Interviewer: The target is adenylate kinase, with this sequence: MKIIMIGAPGAGKGTYAQYLRDKYCIPHISTGDIFREEVRKGTQLGLIAKQYMDRGELVPDDIVIEIVKKRLQEKDVEKGFILDGFPRTLNQAKALEEVIPVDAVIHVVVSEEVAVRRLSGRVICPVCGRVYNIYYEPKPKNDEVCDYDGSKLVRRQDDEPEIVRNRYRVFYQTFTPIIEYYKERRKLIEINGEGGISFVMPLLEKLLRENGILKLSPCRENL

The starting design is a 64-residue minibinder: MMTEEQREEYEKIAKILAKQLKEFEKEYGELSEEVLKPFFSDFGKYSDYGLWVSYKILKYYDEL

Backbone model:
């Protein structure tokens, strides 16, 4: 099962990707993490990409594609993968289809207002990194403190409502051509992400099985 | 493509997040990957310039 997860900030795609990773033992591959690792390791591709960004330039599509290609050649992708944060351009989408065609692109859809409420309610422990929400589960047991270490919970400054609205709109400006590309190729599956994991995952798993994409059995008894 | 106006806006946001991470480090000591990772990688998921924003957060954090 080779899938791409896309969705606006606050859609919950990270949560759903982790559910599939844990249940079916396939890697959740984030391009932001790959890129950071390449730069920190000082690889040839990482150093080239760093030079562009130091000049205030975007990394060329061919460099980003090569970094992703290198990652997708590793042994842990034999049963499939969940790709997150790539493609981000139409050129990247076309290039990926030539090298490693995916089985589906999952677009997790939420309204702007749900996205804003989810991210604006997010609070994080700055010590252990645990994430809570003031509007939704998991809520902290005591207001404003981490359940495990008692540290004061904080908000990321980019989780402010107006910043989240801008990020939501930028997502659709960026991804509409990619969504159309995969829709035309009959690889797009759209799901309503507003119901949360207990509603979304049974529906997504059913759609993936009905389309012949999910053929894996659960790799762990508790999922 | 990122416009000049978008570049300036996201560079400002990257500085704000890097400063916030440094304030956490001053108060709580060395930050774990669980704390750092979301700050560095979330932008890379939502736009064609997201890798650049993620890199700027890291760069400004390392410079402070």
């Amino acid at each position: 099962m080779k899938i791409i997860m896309i969705g606006a900030p606050g859609a919950g795609k990270g949560t759903y990707a982790q559910y599939l990773r844990d249940k079916y033992c396939i890697p959740h591959i984030s391009t932001g993490d790959i890129f950071r690792e390449e730069v920190r390791k000082g690889t040839q591709l990482g150093l080239i990409a760093k030079q562009y960004m130091d000049r205030g330039e975007l990394v060329p599509d061919d460099i980003v594609i090569e970094i992703v290609k290198k990652r997708l050649q590793e042994k842990d992708v034999e049963k499939g993968f969940i790709l997150d944060g790539f493609p981000r351009t139409l050129n990247q989408a076309k290039a990926l289809e030539e090298v490693i065609p995916v089985d589906a692109v999952i677009h997790v859809v939420v309204s702007e207002e749900v996205a804003v409420r989810r991210l604006s309610g997010r609070v994080i422990c700055p010590v252990c990194g645990r994430v809570y929400n003031i509007y939704y589960e998991p809520k902290p047991k005591n207001d404003e403190v981490c359940d495990y270490d008692g540290s004061k919970l904080v908000r990321r400054q980019d989780d402010e409502p107006e910043i989240v609205r801008n990020r939501y709109r930028v997502f659709y400006q960026t991804f509409t051509p990619i969504i159309e590309y995969y829709k035309e190729r009959r690889k797009l599956i759209e799901i309503n992400g507003e119901g949360g994991i207990s509603f979304v995952m049974p529906l997504l798993e059913k759609l993936l099985r009905e389309n012949g994409i999910l053929k894996l059995s659960p790799c762990r008894e508790n999922l | 493509m990122m416009t000049e106006e978008q570049r300036e806006e996201y560079e400002k946001i990257a500085k704000i997040l890097a400063k916030q991470l440094k304030e956490f480090e001053k108060e709580y000591g060395e930050l774990s990957e669980e704390v750092l990772k979301p700050f560095f990688s979330d932008f890379g998921k939502y736009s064609d310039y997201g890798l650049w924003v993620s890199y700027k957060i890291l760069k400004y954090y390392d410079e402070l």

Where do they meet?

Designer: The binder has three helices. Helix 1 runs along the target's loops around P126 and Q157. Helix 2 reaches target P9, K13 and D84 and several arginines, including R36, R156 and R167. Helix 3 lies against target F35, M53, D54 and L58. All structures and binding effects here come from computation rather than measurement.

Interviewer: What does E33S do in helix 2?

Designer: It is predicted to diminish binding. The glutamate only grazes target R36, and the serine variant cannot be placed reliably on the target. Losing a negative charge near that arginine may be the cost. The starting design remains the reference, the best so far, on which each variant is built.

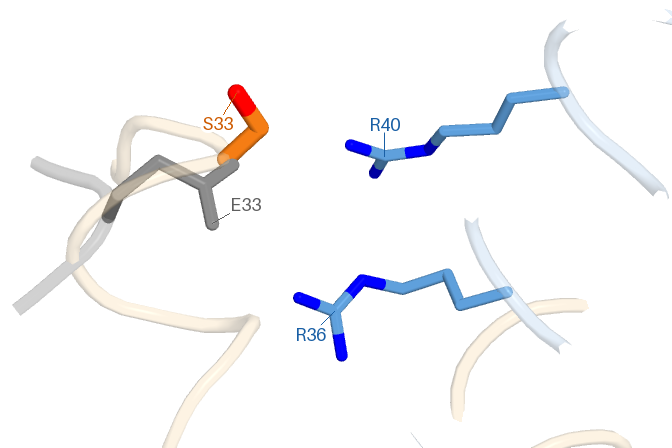
E33S overlaid on the reference pose near target R36 and R40, with the old side chain gray, the new one orange and target residues blue. The close-ups each come from a single predicted structure, whose polar contacts are dashed; the text follows the consensus of the predictions, so the two can differ.

Interviewer: And D48L, in helix 3?

Designer: This is also predicted to diminish binding, so D48 stays. The aspartate rests against target R88, while the variant's position is uncertain. Plausibly, an acid suits that positive neighbor better than a hydrocarbon does.

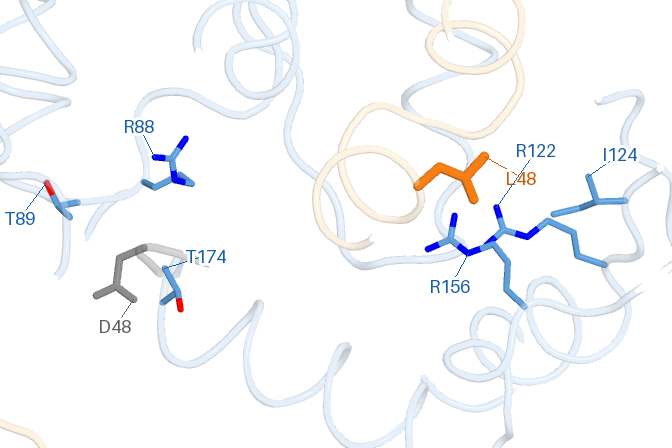
D48L superimposed on the reference pose, with target residues including R88, T89 and T174.

Interviewer: What about S41F, in helix 2?

Designer: Predicted binding diminishes, and serine is kept. It sits at the edge of contact with target D33 and R36. A phenyl ring may be too bulky for this polar spot, but there is no dependable model of the complex to show it.

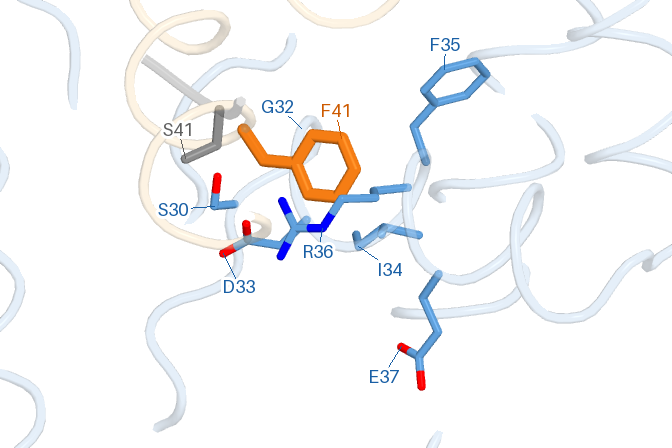
S41F laid onto the reference pose beside target G32, D33 and R36.

Interviewer: How does E9Y fare in helix 1?

Designer: It is predicted to boost binding greatly and becomes the reference. The glutamate hardly reaches target N166, whereas tyrosine lies against it, probably burying more surface with its broad ring. Elsewhere, binder W52 gains a hydrogen bond to the backbone of target M53, while binder P38 and D48 lose contacts with target R156 and R88, respectively.

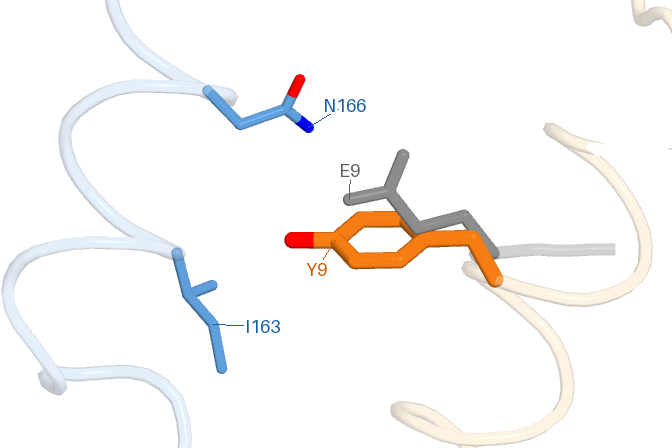
E9Y with target I163 and N166.

Interviewer: What happens with K45V, in helix 2?

Designer: Predicted binding is about the same, so the reference stands. Lysine forms a salt bridge with target D84. Valine gives that up but still touches D84, along with target G85. Contacts gained elsewhere, including binder L51 with target T31, may compensate, or the bridge may simply be worth little.

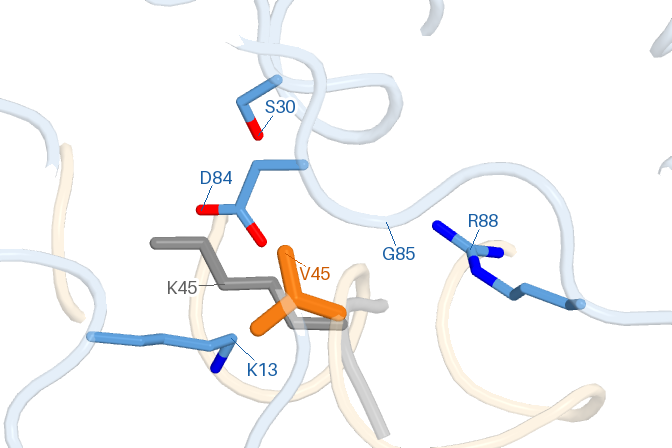
K45V among target K13, D84 and G85.

Interviewer: And Q20Y, in helix 1?

Designer: That replacement is predicted to diminish binding sharply and is dropped. Glutamine hydrogen-bonds to the target backbone at R155 and Q157 and nestles against Q157. Tyrosine keeps only the R155 bond. An amide, with its separate donor and acceptor, seems better shaped to span this loop.

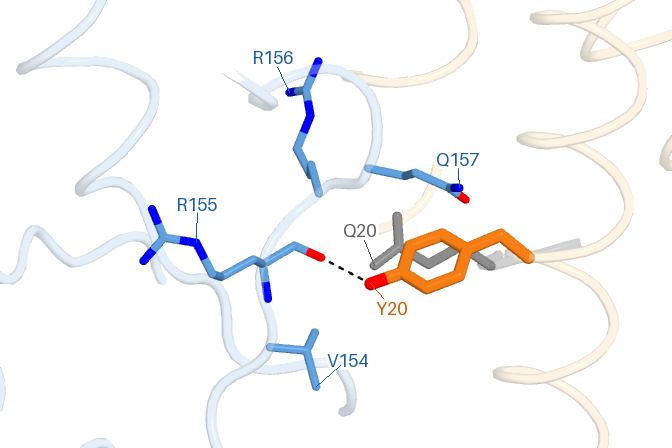
Q20Y alongside target V154, R155, R156 and Q157.

Interviewer: What does K45L do?

Designer: It leaves predicted binding essentially unchanged and is not adopted. Leucine stays against target D84 without the salt bridge, and binder R7 loses its hydrogen bond to the backbone of target G56. The lysine's charge appears dispensable.

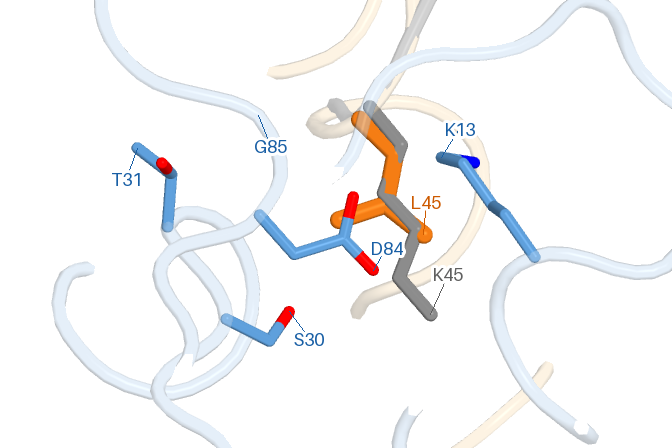
K45L with target K13, S30 and D84.

Interviewer: How about Y55F, in helix 3?

Designer: It is predicted to diminish binding, so tyrosine stays. Both rings cover target K50, M53 and D54, but phenylalanine loses the hydrogen bond to D54 and the contact with target F35. Since the two side chains differ only by a hydroxyl, that group probably helps anchor the ring.

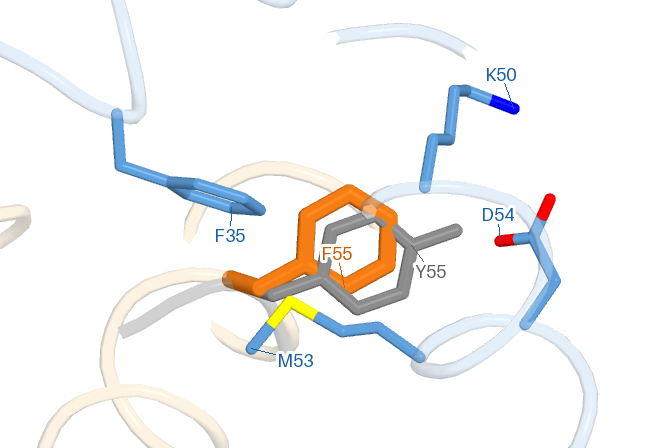
Y55F beside target F35, K50, M53 and D54.

Interviewer: And L51Q, in the same helix?

Designer: Predicted binding diminishes steeply, and the reference holds. Leucine sits against target F35 and R88, while glutamine meets target R36 instead. The interface shifts as well: binder E33 loses the salt bridge it makes with R36 in the reference, and binder F43 leaves target D158 and R167. A polar amide is likely a poor partner for the F35 ring.

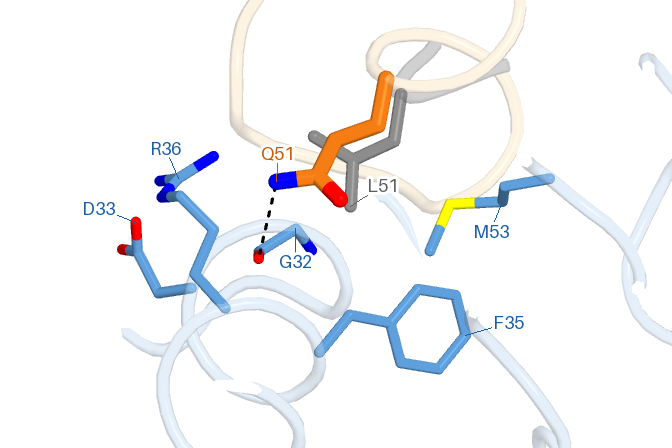
L51Q with target F35, R36 and M53, the old binder laid onto the new pose.

Interviewer: What comes of Y55A?

Designer: It is predicted to diminish binding severely and is set aside. No reliable pose emerges, but a methyl group could hardly replace the tyrosine's contacts with target F35, K50, M53 and D54. Given the milder loss with phenylalanine, both ring and hydroxyl seem to contribute.

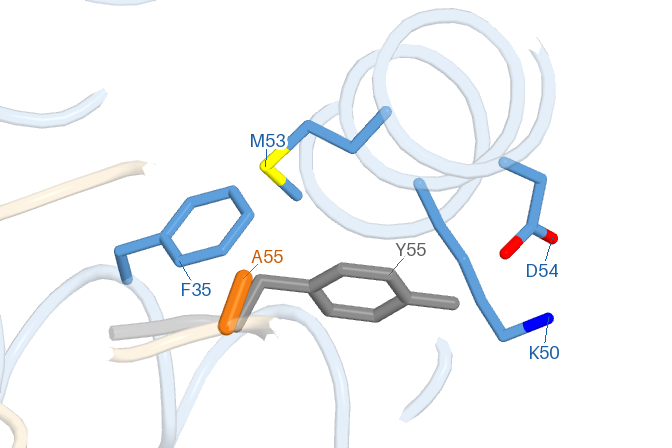
Y55A overlaid on the reference pose, with target F35, K50, M53 and D54.

Interviewer: What about L51Y?

Designer: Expected binding diminishes greatly, so L51 remains. The leucine fits against target F35 and R88, whereas the tyrosine variant has no trustworthy placement. Together with the glutamine result, this suggests a need for a nonpolar side chain of moderate size.

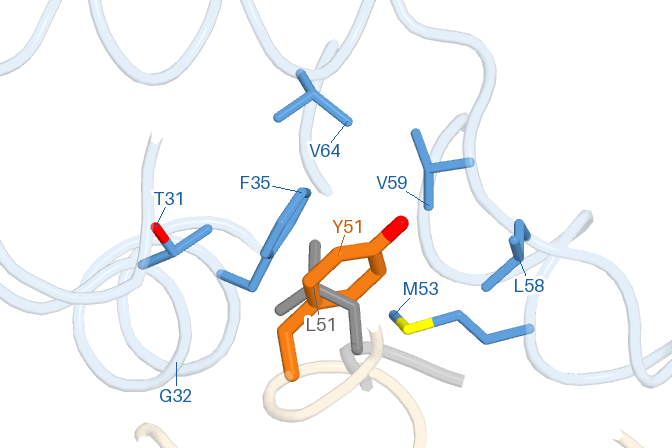
L51Y among target F35, M53, L58 and V64.

Interviewer: How does P38L/S41N/K45G, all in helix 2, compare?

Designer: Predicted binding is roughly level, and none of the three is carried forward. Proline barely reaches target R156, while leucine hydrogen-bonds to it through the binder backbone and touches target I124, G129 and V131. Asparagine trades the serine's contact with target G32 for hydrogen bonds to target S30 and D33. Glycine gives up the bridge to target D84. Other contacts shift too, with binder Y9 leaving target N166, so gains and losses may cancel.

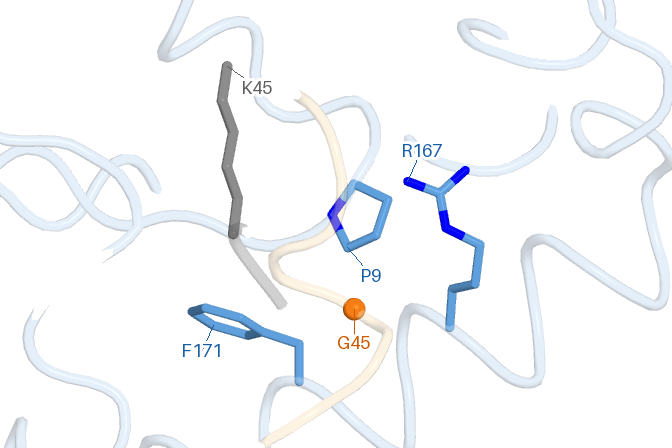
K45G near target P9, R167 and F171, the old binder laid onto the new pose.

Interviewer: And E33W?

Designer: It is predicted to diminish binding strongly, so glutamate is retained. Tryptophan cannot make the reference's salt bridge to target R36, and where this variant sits is unclear. Serine and tryptophan differ widely in size, which points to the missing charge as their shared problem.

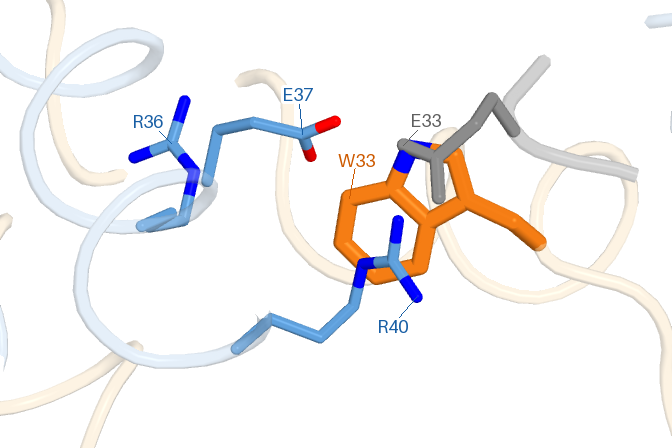
E33W with target R36, E37 and R40.

Interviewer: What does K45T change?

Designer: It makes no appreciable difference to predicted binding, and lysine stays. Threonine loses the salt bridge but touches target D84 and G85 and hydrogen-bonds to target K13. This position seems to accept charged, polar and nonpolar side chains alike.

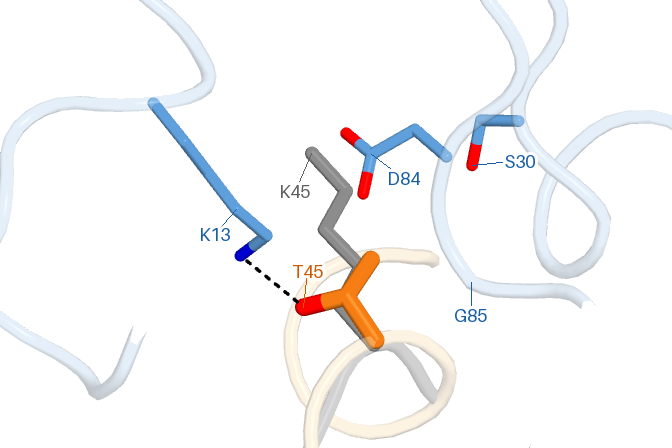
K45T beside target K13, S30, D84 and G85.

Interviewer: What about E34D/Y46D/W52Y, across helices 2 and 3?

Designer: Together they are predicted to boost binding greatly, giving a new reference. At binder position 34, either acid only brushes target C128 and G129. At 46, tyrosine lies against target A8, P9 and K13, while aspartate keeps P9 and forms a salt bridge with target R167. At 52, tyrosine covers target M53 and G56 as tryptophan does, but loses the hydrogen bond to the M53 backbone, to which binder K56 now bonds. The new salt bridge is an appealing explanation, though no variant separates the three replacements.

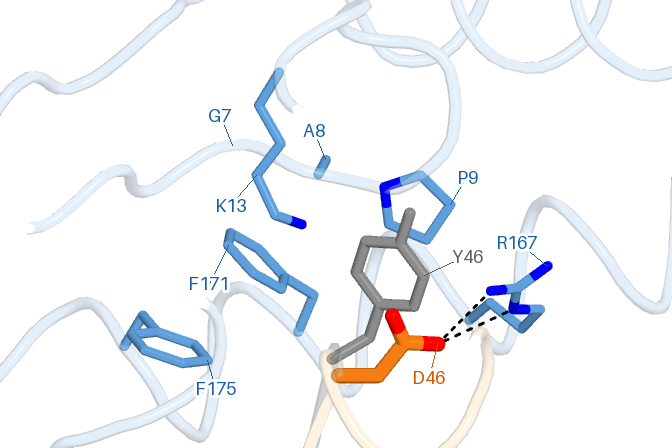
Y46D among target A8, P9, K13 and R167.

Interviewer: How does F43W fare in helix 2?

Designer: It is predicted to boost binding and joins the reference. Phenylalanine rests against target D158 and R167. Tryptophan keeps R167, reaches target I163 and hydrogen-bonds to D158. Its larger ring and NH donor apparently outweigh a lost contact between binder L17 and target Q157.

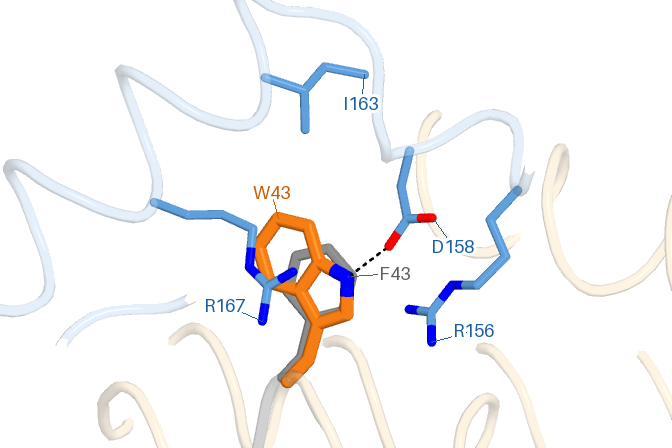
F43W with target R156, D158, I163 and R167.

Interviewer: And Y10S/L17V/Y28L, in helix 1?

Designer: The combination is predicted to diminish binding and is not kept. Binder Y10 skims target N166 and V170, while serine has no stable contact. Position 17 still meets target D158, and position 28 still meets target P126 and V127. However, binder I13 and K45 lose target I163 and S30, respectively. Three smaller side chains may seat the helix less snugly, but none can be singled out.

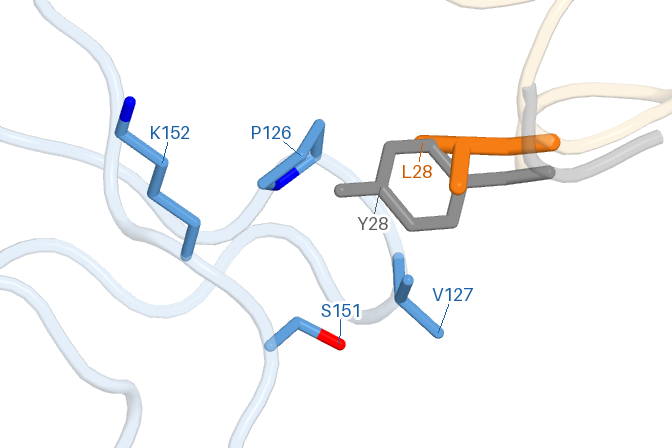
Y28L near target P126 and V127.

Interviewer: What does Y28V do alone?

Designer: Predicted binding holds about steady, so the reference is unchanged. Valine touches target P126 and V127 as tyrosine does, and the backbone of binder P38 regains a hydrogen bond to target R156. The ring seems unnecessary, which hints, without proving it, that the preceding loss involves position 10 or 17.

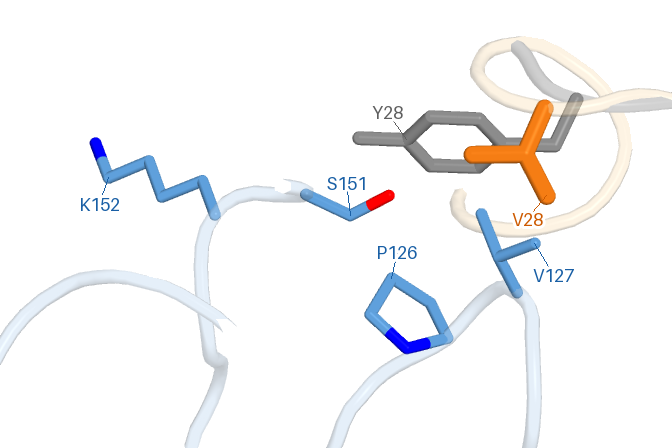
Y28V with target P126, V127, S151 and K152.

Interviewer: Which design is best overall?

Designer: The one carrying E9Y/E34D/F43W/Y46D/W52Y. It is predicted to bind far better than the start, and its interface is modelled with confidence. Its sequence is: MMTEEQREYYEKIAKILAKQLKEFEKEYGELSEDVLKPFFSDWGKDSDYGLYVSYKILKYYDEL

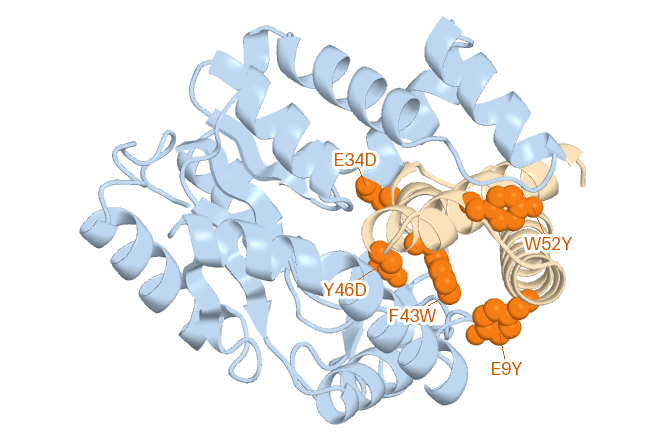
The whole final complex, with the target pale blue, the binder pale orange and side chains that differ from the start as orange spheres.

Interviewer: So what does this target want from a binder?

Designer: The predictions favor aromatic rings at particular spots: tyrosine at binder position 9 against target N166, tryptophan at 43 bonding to target D158, and tyrosine at 55 covering target M53 and bonding to D54. They also favor leucine at 51 against target F35, and glutamine at 20 to grip the target backbone at R155 and Q157.

Acids appear to suit the target's arginines, with binder E33, D46 and D48 facing R36, R167 and R88, although the support for D46 comes only in combination with D34 and Y52. Binder position 45 is tolerant, and 28 accepts valine.

The predictions argue against removing the acids at binder positions 33 and 48, placing bulky rings at 20, 41 or 51, making 51 polar, trimming Y55, or shrinking 10, 17 and 28 together.